# Mutating a nanobody against a DUF6504 domain

The target is a DUF6504 domain-containing protein from an unclassified Austwickia, possibly a single domain of it: MRCMNEPIAVVLDEDVPVAFTWRGRSYVVREVLDHWRERRAWWRTALEAGDLVAEDLEERVWRVAASPGRALATGVYDLGRSRAWRLVRIAD

The starting binder is a 112-residue nanobody: EVQLVESGGGLVQAGGSLRLSCVASGIDFDLDYMAWYRQPPGNERDWVATIIRDKPYYADSVKGRFTVSRDNAKNTLYLQMNSLEPEDTATYYCWDWDYTIWGQGTLVTVSS

Here is the predicted structure of the unmutated complex.
């Protein structure tokens, strides 16, 4: 898994990711593999924001199998949400 | 060969409306995942709206103003854009996941 911290736009169907856009490319979720909560590095967030609430310290993470096209290879992506969606990790 | 061709762009006053069309040719119009993107001048391509079969989804910046829909009899995907703002100025692209193709784009200019 390669760590990332890049913004994404996520398409949700009843709170479940079904697609996302990363770096101007659209990815369709073929399968949701897992989801869980992670704690962010709260000390870094506190230093940067000044106005913290508990929700800012946690991300809901979705591990998805997704591809940028029907005939293209499927990758594994961890999509994290706190105040906004981010691409957290990529696997091959 | 499958092609996507956008049309309906142009110059419009702020507060105005436009309807963009994306005509798919070379296949039956049974594309499961289609989307609209836009590229503002000098910027990267941004997601606008997605339709998965008949269920639409929108970026926050366009919710309540834009409507995506499709007409399978005409092999056409639509984007109805209302309450246009200068920030909506961009080239609008139609995209398809099933064939992994982009259209050529149609320019929308919103003046104040």
């Amino acid at each position: 898994m390669r760590c990332m911290n890049e913004p994404i736009a996520v398409v949700l169907d009843e709170d479940v990711p079904v697609a996302f856009t990363w770096r101007g490319r659209s990815y369709v979720v073929r399968e949701v593999l897992d989801h869980w909560r992670e704690r962010r590095a709260w000390w870094r967030t506190a230093l940067e924001a000044g106005d913290l609430v508990a929700e800012d310290l946690e991300e809901r993470v979705w591990r998805v199998a997704a591809s940028p096209g029907r005939a293209l290879a499927t990758g594994v992506y961890d999509l994290g949400r706190s105040r906004a969606w981010r691409l957290v990790r990529i696997a091959d | 060969e499958v092609q996507l061709v956008e049309s309906g762009g142009g110059l419009v006053q702020a507060g105005g409306s436009l309807r963009l069309s994306c005509v798919a040719s070379g296949i039956d119009f049974d594309l499961d995942y289609m989307a609209w993107y836009r590229q503002p001048p000098g910027n990267e391509r941004d997601w606008v709206a997605t339709i998965i079969r008949d269920k639409p989804y929108y970026a926050d910046s366009v919710k309540g103003r834009f409507t995506v829909s499709r007409d399978n009899a005409k092999n056409t995907l639509y984007l109805q854009m209302n309450s246009l703002e200068p920030e909506d100025t961009a080239t609008y692209y139609c995209w398809d996941w099933d064939y992994t193709i982009w259209g050529q784009g149609t320019l929308v200019t919103v003046s104040s």

The site spans strand residues of the target, including Val11, Asp13, Val18, Thr21, Ser26 and Val28, and a loop running from Pro68 to Leu72. The nanobody meets it with all three CDR loops and with framework residues Tyr37 and Trp47. Numbering is sequential along each chain, rather than by an antibody scheme.

All structures and effects on binding here are computed from a predicted interface, not measured. Each trial mutates the incumbent, the best binder so far.

## Trial 1: Asp32→Glu and Trp97→Glu

From what the model says, Asp32→Glu with Trp97→Glu likely diminishes binding greatly. The variant cannot be placed reliably. In the incumbent, CDR1's Asp32 forms a salt bridge with target Arg70. CDR3's Trp97 packs against target Val28, Arg30 and Pro68 to Arg70, and hydrogen-bonds to the loop's backbone. Glutamate probably cannot replace so broad a ring, though the mutations are not separated.

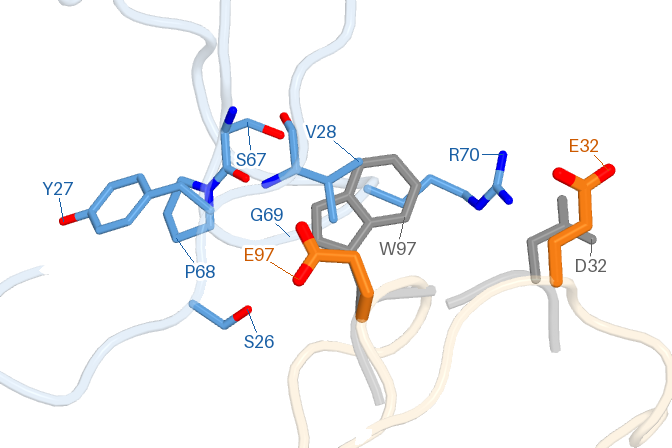
Trp97→Glu and Asp32→Glu overlaid on the earlier pose near target Val28 and Ser67 to Arg70, with old side chains gray, new ones orange and target residues blue. Here and below, any dashes link polar atoms that lie close in one sampled model; a bond that most other predictions lack is treated as absent in the text.

## Trial 2: Thr50→Glu and Thr100→Leu

The Thr50→Glu, Thr100→Leu variant, modelled with the target, is seemingly a far weaker binder. No dependable pose emerges. CDR2's Thr50 grazes target Val11, an unpromising neighbour for a charge, while CDR3's Thr100 rests on target Gly69, where leucine may fit poorly.

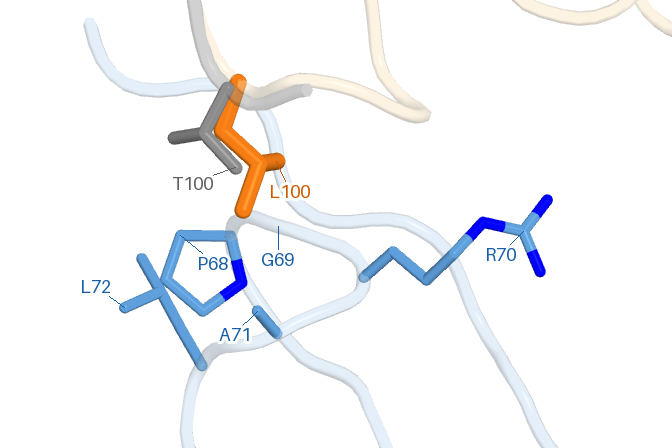
Thr100→Leu overlaid on the earlier pose beside target Pro68 to Leu72.

## Trial 3: Asp32→Met, Tyr33→Phe and Trp95→Asn

Predicted binding after Asp32→Met, Tyr33→Phe and Trp95→Asn is much worse than the incumbent's. The pose is again uncertain. The mutations remove the charge facing target Arg70, the hydroxyl of a ring lying on target Val28, and a large ring covering target Ser26. Any of these could matter.

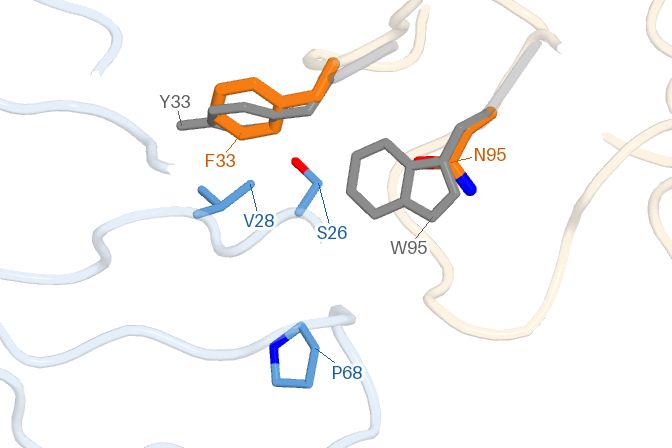
Tyr33→Phe and Trp95→Asn overlaid on the earlier pose near target Ser26, Val28 and Pro68.

## Trial 4: Lys55→Arg and Asp98→Tyr

With Lys55→Arg and Asp98→Tyr, interaction with the target is predicted to be disfavoured. Arginine in CDR2 preserves the salt bridge to target Asp13. Tyrosine in CDR3 trades the salt bridge with target Arg70 for packing and a backbone hydrogen bond, plausibly a poor exchange. Binder Tyr37 also loses target Thr21.

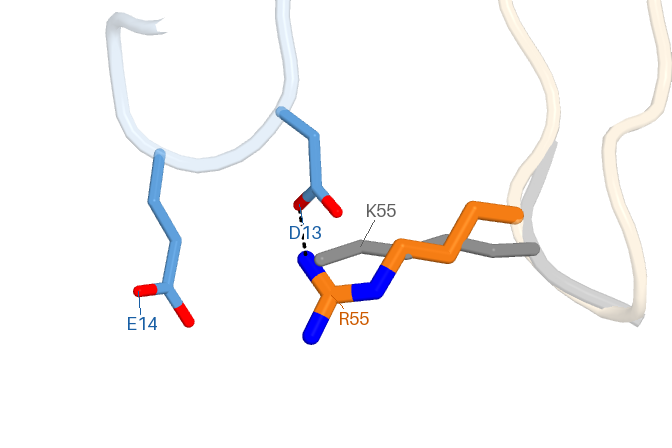
Lys55→Arg beside target Asp13 and Glu14.

## Trial 5: Tyr57→Pro and Asp98→Glu

The model suggests that Tyr57→Pro with Asp98→Glu enhances binding. Glutamate keeps the bridge to target Arg70. Where CDR2's tyrosine covers target Val11, Leu12 and Asp13, proline reaches only Val11. The pose shifts: binder Tyr37 gives up its hydrogen bonds to target Thr21 and Ser26 and packs on target Arg25, while binder Trp47 gains a backbone hydrogen bond with target Gly24. This reseating may explain the gain. The variant becomes the incumbent.

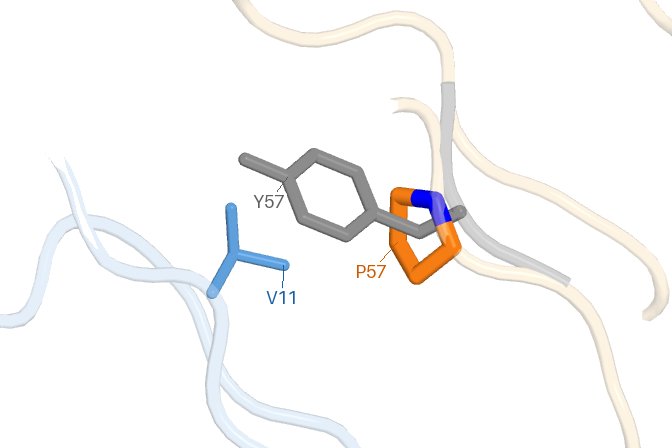
Tyr57→Pro near target Val11, with the old binder overlaid on the new pose.

## Trial 6: Asp32→Tyr, Ile52→Arg and Pro57→Tyr

In the modelled complex, the Asp32→Tyr, Ile52→Arg, Pro57→Tyr variant appears to be a stronger binder. Asp32 has no steady partner in the incumbent, and tyrosine only brushes target Val28. CDR2's Arg52 keeps isoleucine's contact with target Val18 but not Val11. The restored Tyr57 covers target Val11 to Asp13 and hydrogen-bonds to Asp13.

The pose moves again, bringing binder Tyr33 onto target Ala19 and binder Tyr37 back to target Thr21. All three mutations are carried forward, with no way to divide the credit.

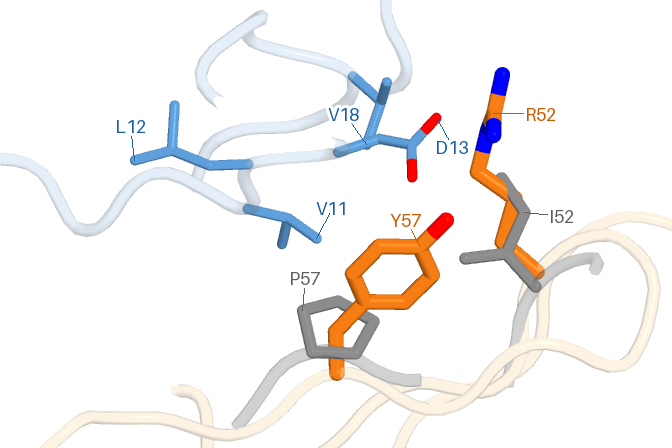
Pro57→Tyr and Ile52→Arg near target Val11, Leu12, Asp13 and Val18, with the old binder overlaid on the new pose.

## Trial 7: Tyr33→Phe, Arg52→Ile and Thr100→Gln

After Tyr33→Phe, Arg52→Ile and Thr100→Gln, computed binding falls far below the incumbent's. No trustworthy pose remains to show why. Three packing sites change together: binder Tyr33 on target Ala19 and Val28, Arg52 on target Val18, and Thr100 on target Gly69 and Leu72.

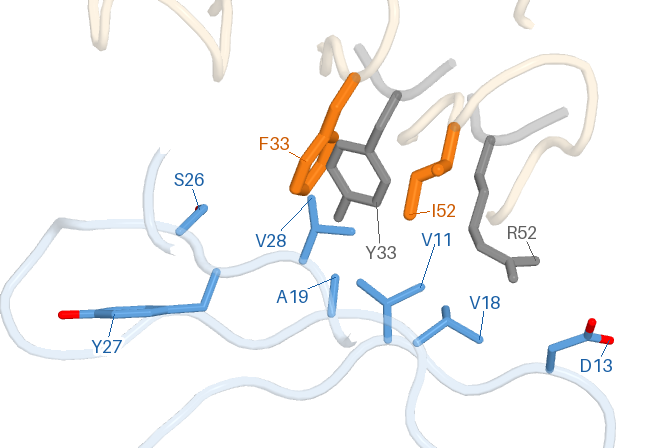
Tyr33→Phe and Arg52→Ile near target Val18, Ala19 and Val28.

## Trial 8: Tyr33→Phe, Tyr57→Leu and Thr100→Val

Under Tyr33→Phe, Tyr57→Leu and Thr100→Val, interaction is expected to be strongly disfavoured. Phenylalanine retains the packing on target Ala19 and Val28. Leucine keeps only packing on target Asp13, without the hydrogen bond, and valine holds target Gly69 but not Leu72. Binder Tyr37 loses target Thr21. Each mutation removes a hydroxyl, and the thinner contacts may together explain the drop.

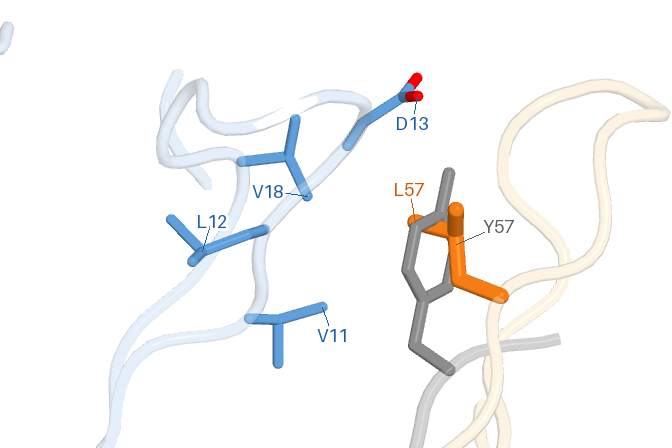
Tyr57→Leu beside target Val11, Leu12, Asp13 and Val18.

## Trial 9: Tyr32→Phe and Tyr33→Val

According to the model, Tyr32→Phe with Tyr33→Val likely weakens binding sharply. Position 32 loses only its faint touch on target Val28. The shorter Val33 still meets target Val28 but no longer Ala19. Losses seem to spread from there, as binder Tyr57 drops its hydrogen bond to target Asp13 and binder Thr100 leaves target Gly69.

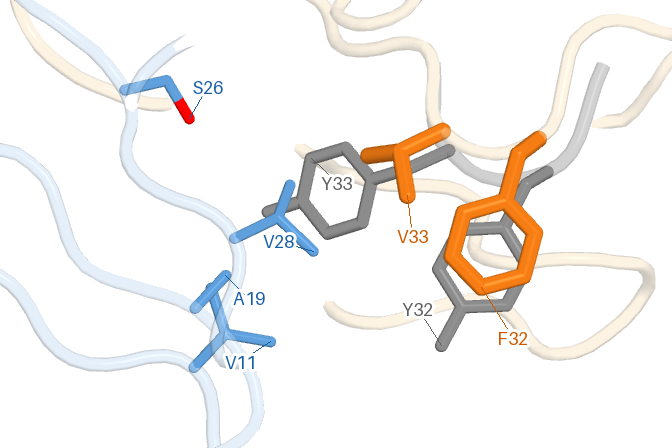
Tyr33→Val and Tyr32→Phe near target Ala19, Ser26 and Val28.

## Trial 10: Asp28→Thr and Glu98→Asp

The Asp28→Thr, Glu98→Asp variant, as modelled, seems about equal to the incumbent as a binder. Position 28 in CDR1 has no steady partner either way. Aspartate loses glutamate's packing on target Arg70 but keeps the salt bridge, suggesting that charge matters more than length. The incumbent stays.

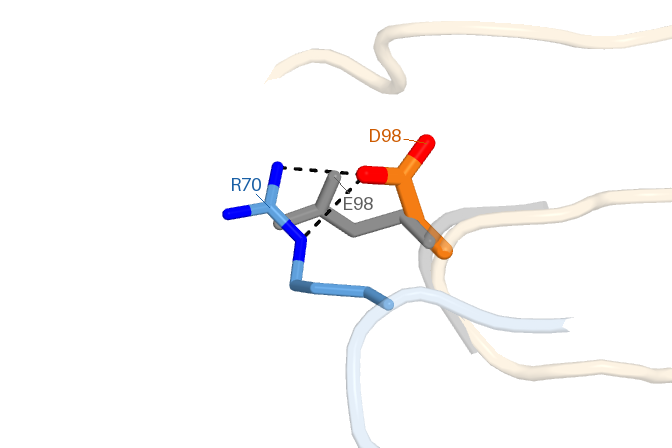
Glu98→Asp beside target Arg70.

## Trial 11: Arg52→Lys and Glu98→Asp

Binding after Arg52→Lys and Glu98→Asp is predicted to be worse than the incumbent's. Asp98 still pairs with target Arg70 and was tolerated in trial 10, which points to position 52. Lysine leaves target Val18 to hydrogen-bond with the backbone of target Val29, and binder Tyr37 loses target Thr21 and its packing on Ser26. Positive charge alone apparently does not replace arginine.

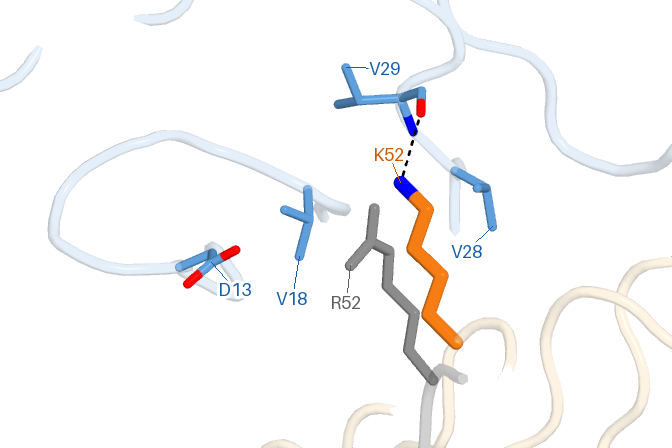
Arg52→Lys among target Asp13, Val18, Val28 and Val29.

## Trial 12: Phe29→Asp and Glu98→Asp

With Phe29→Asp and Glu98→Asp, interaction is predicted to be favoured. CDR1's Phe29 has no steady target contact, whereas aspartate just reaches target Arg70. Asp98 keeps its salt bridge, and binder Trp97 gains target Pro68, as in the previous two trials. Since those brought no improvement, Asp29 is the likelier cause, perhaps through attraction to the arginine, although so faint a contact explains little. Both mutations are carried forward.

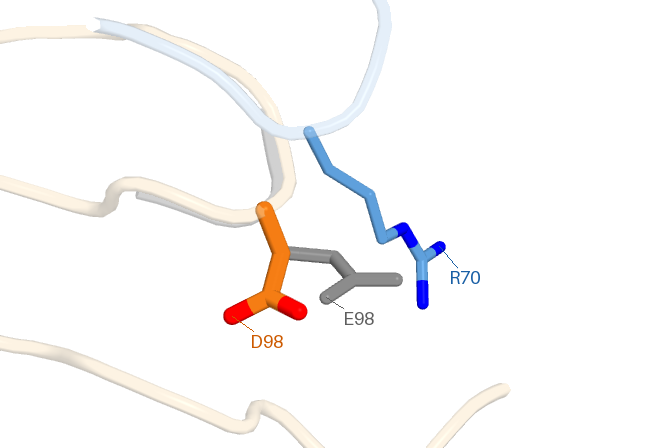
Glu98→Asp next to target Arg70.

## Trial 13: Thr50→Tyr, Lys55→Asn and Tyr57→Leu

By the model's account, combining Thr50→Tyr, Lys55→Asn and Tyr57→Leu likely diminishes binding severely. Tyr50 packs more fully on target Val11, but neutral Asn55 loses the salt bridge to target Asp13, and Leu57 loses both the hydrogen bond to Asp13 and contact with target Leu12. A new bridge from binder Arg52 to Asp13 apparently cannot compensate, and packing on target Ala19 and Thr21 also goes.

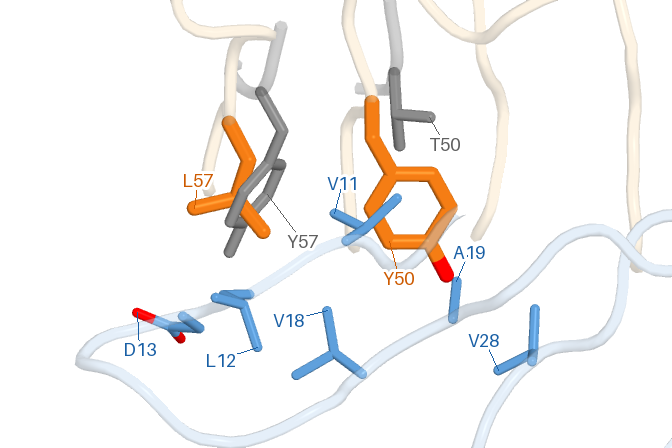
Tyr57→Leu and Thr50→Tyr near target Val11, Leu12, Asp13 and Val18.

## Trial 14: Arg52→Ile and Thr100→Asp

Modelled against the target, the Arg52→Ile, Thr100→Asp variant looks a much weaker binder. Isoleucine only skims target Val18 and Ala19. Aspartate abandons target Gly69 and Leu72, a surface probably ill suited to a charge. The pose shifts, bringing CDR1 against target Arg70 but costing binder Tyr37 its hydrogen bonds to target Thr21 and Ser26.

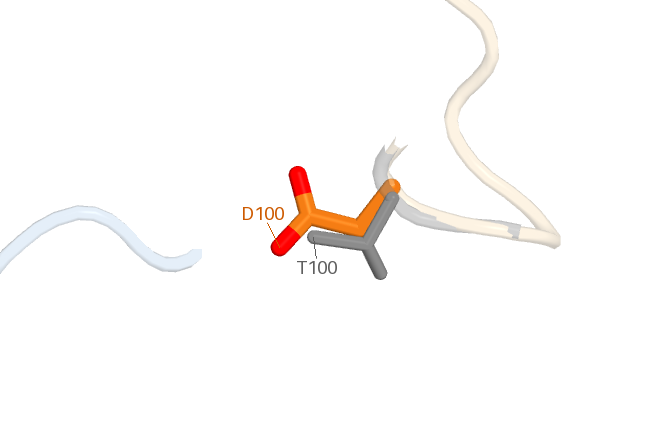
Thr100→Asp with the old binder overlaid on the new pose and no target residue close enough to draw.

## Trial 15: Tyr32→Arg, Tyr33→Gln and Tyr57→Arg

Expected binding after Tyr32→Arg, Tyr33→Gln and Tyr57→Arg is far poorer than the incumbent's. The model finds no convincing placement. Flexible polar chains replace three rings, two of which cover target Ala19, Val28 and Val11 to Asp13, so lost packing is a plausible cause.

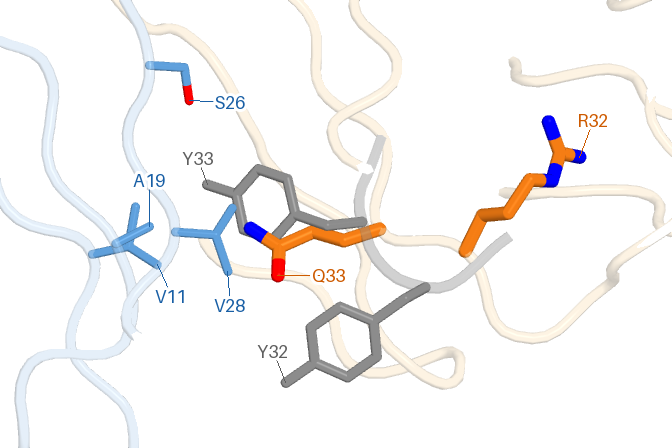
Tyr33→Gln and Tyr32→Arg overlaid on the earlier pose near target Val11, Ala19, Ser26 and Val28.

## Trial 16: Asp28→Thr and Arg53→Lys

Under Asp28→Thr and Arg53→Lys, predicted interaction is essentially unaffected. Neither the CDR1 nor the CDR2 position holds a steady target contact before or after, which fits their tolerance of change. The incumbent stays.

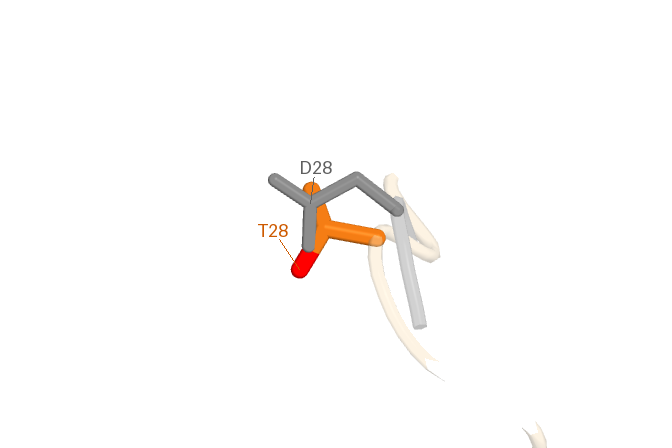
Asp28→Thr, with no target residue close enough to draw.

## The resulting design

The best design overall comes from trial 12: EVQLVESGGGLVQAGGSLRLSCVASGIDDDLYYMAWYRQPPGNERDWVATIRRDKPYYADSVKGRFTVSRDNAKNTLYLQMNSLEPEDTATYYCWDWDYTIWGQGTLVTVSS

It differs from the start by Phe29→Asp, Asp32→Tyr and Ile52→Arg, positions 57 and 98 having reverted. Its interface is modelled with confidence, and its predicted binding is far better than the starting binder's.

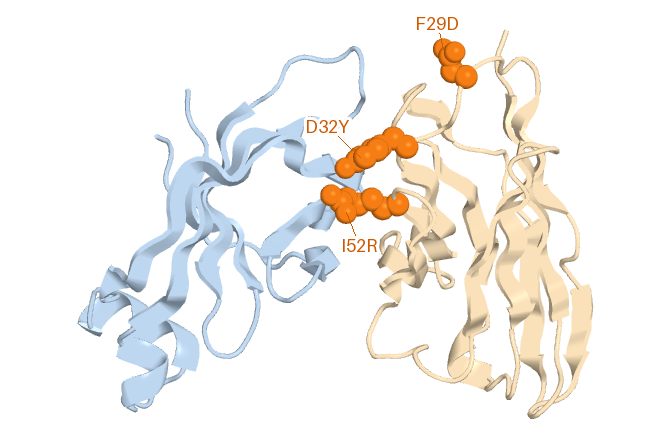
The final complex, with the target pale blue, the binder pale orange and side chains that differ from the start as orange spheres.

## What this target wants

The predictions favour aromatic side chains across the target's strands. Binder Tyr33 covers target Ala19 and Val28, Trp47 meets target Val11, Trp95 lies on target Ser26 and Val28, and Trp97 reaches from target Val28 to the Pro68–Arg70 loop. Tyr37 and Tyr57 add hydrogen bonds, to target Thr21 and Ser26 and to target Asp13 respectively, although trial 5 shows that a shifted pose can do without these.

Complementary charges flank this packing: lysine at binder position 55 for target Asp13, and aspartate or glutamate at 98 for target Arg70, with Asp29 nearby. Arginine is the preferred residue at 52, against target Val18, and the small Thr100 suits target Gly69 and Leu72.

The predictions argue against replacing binder Tyr33 or Thr100, shrinking either CDR3 tryptophan, putting leucine or arginine at 57, or removing the charge at 55 or 98. Each warning rests on mutations made in combination, so the contribution of any one remains an inference.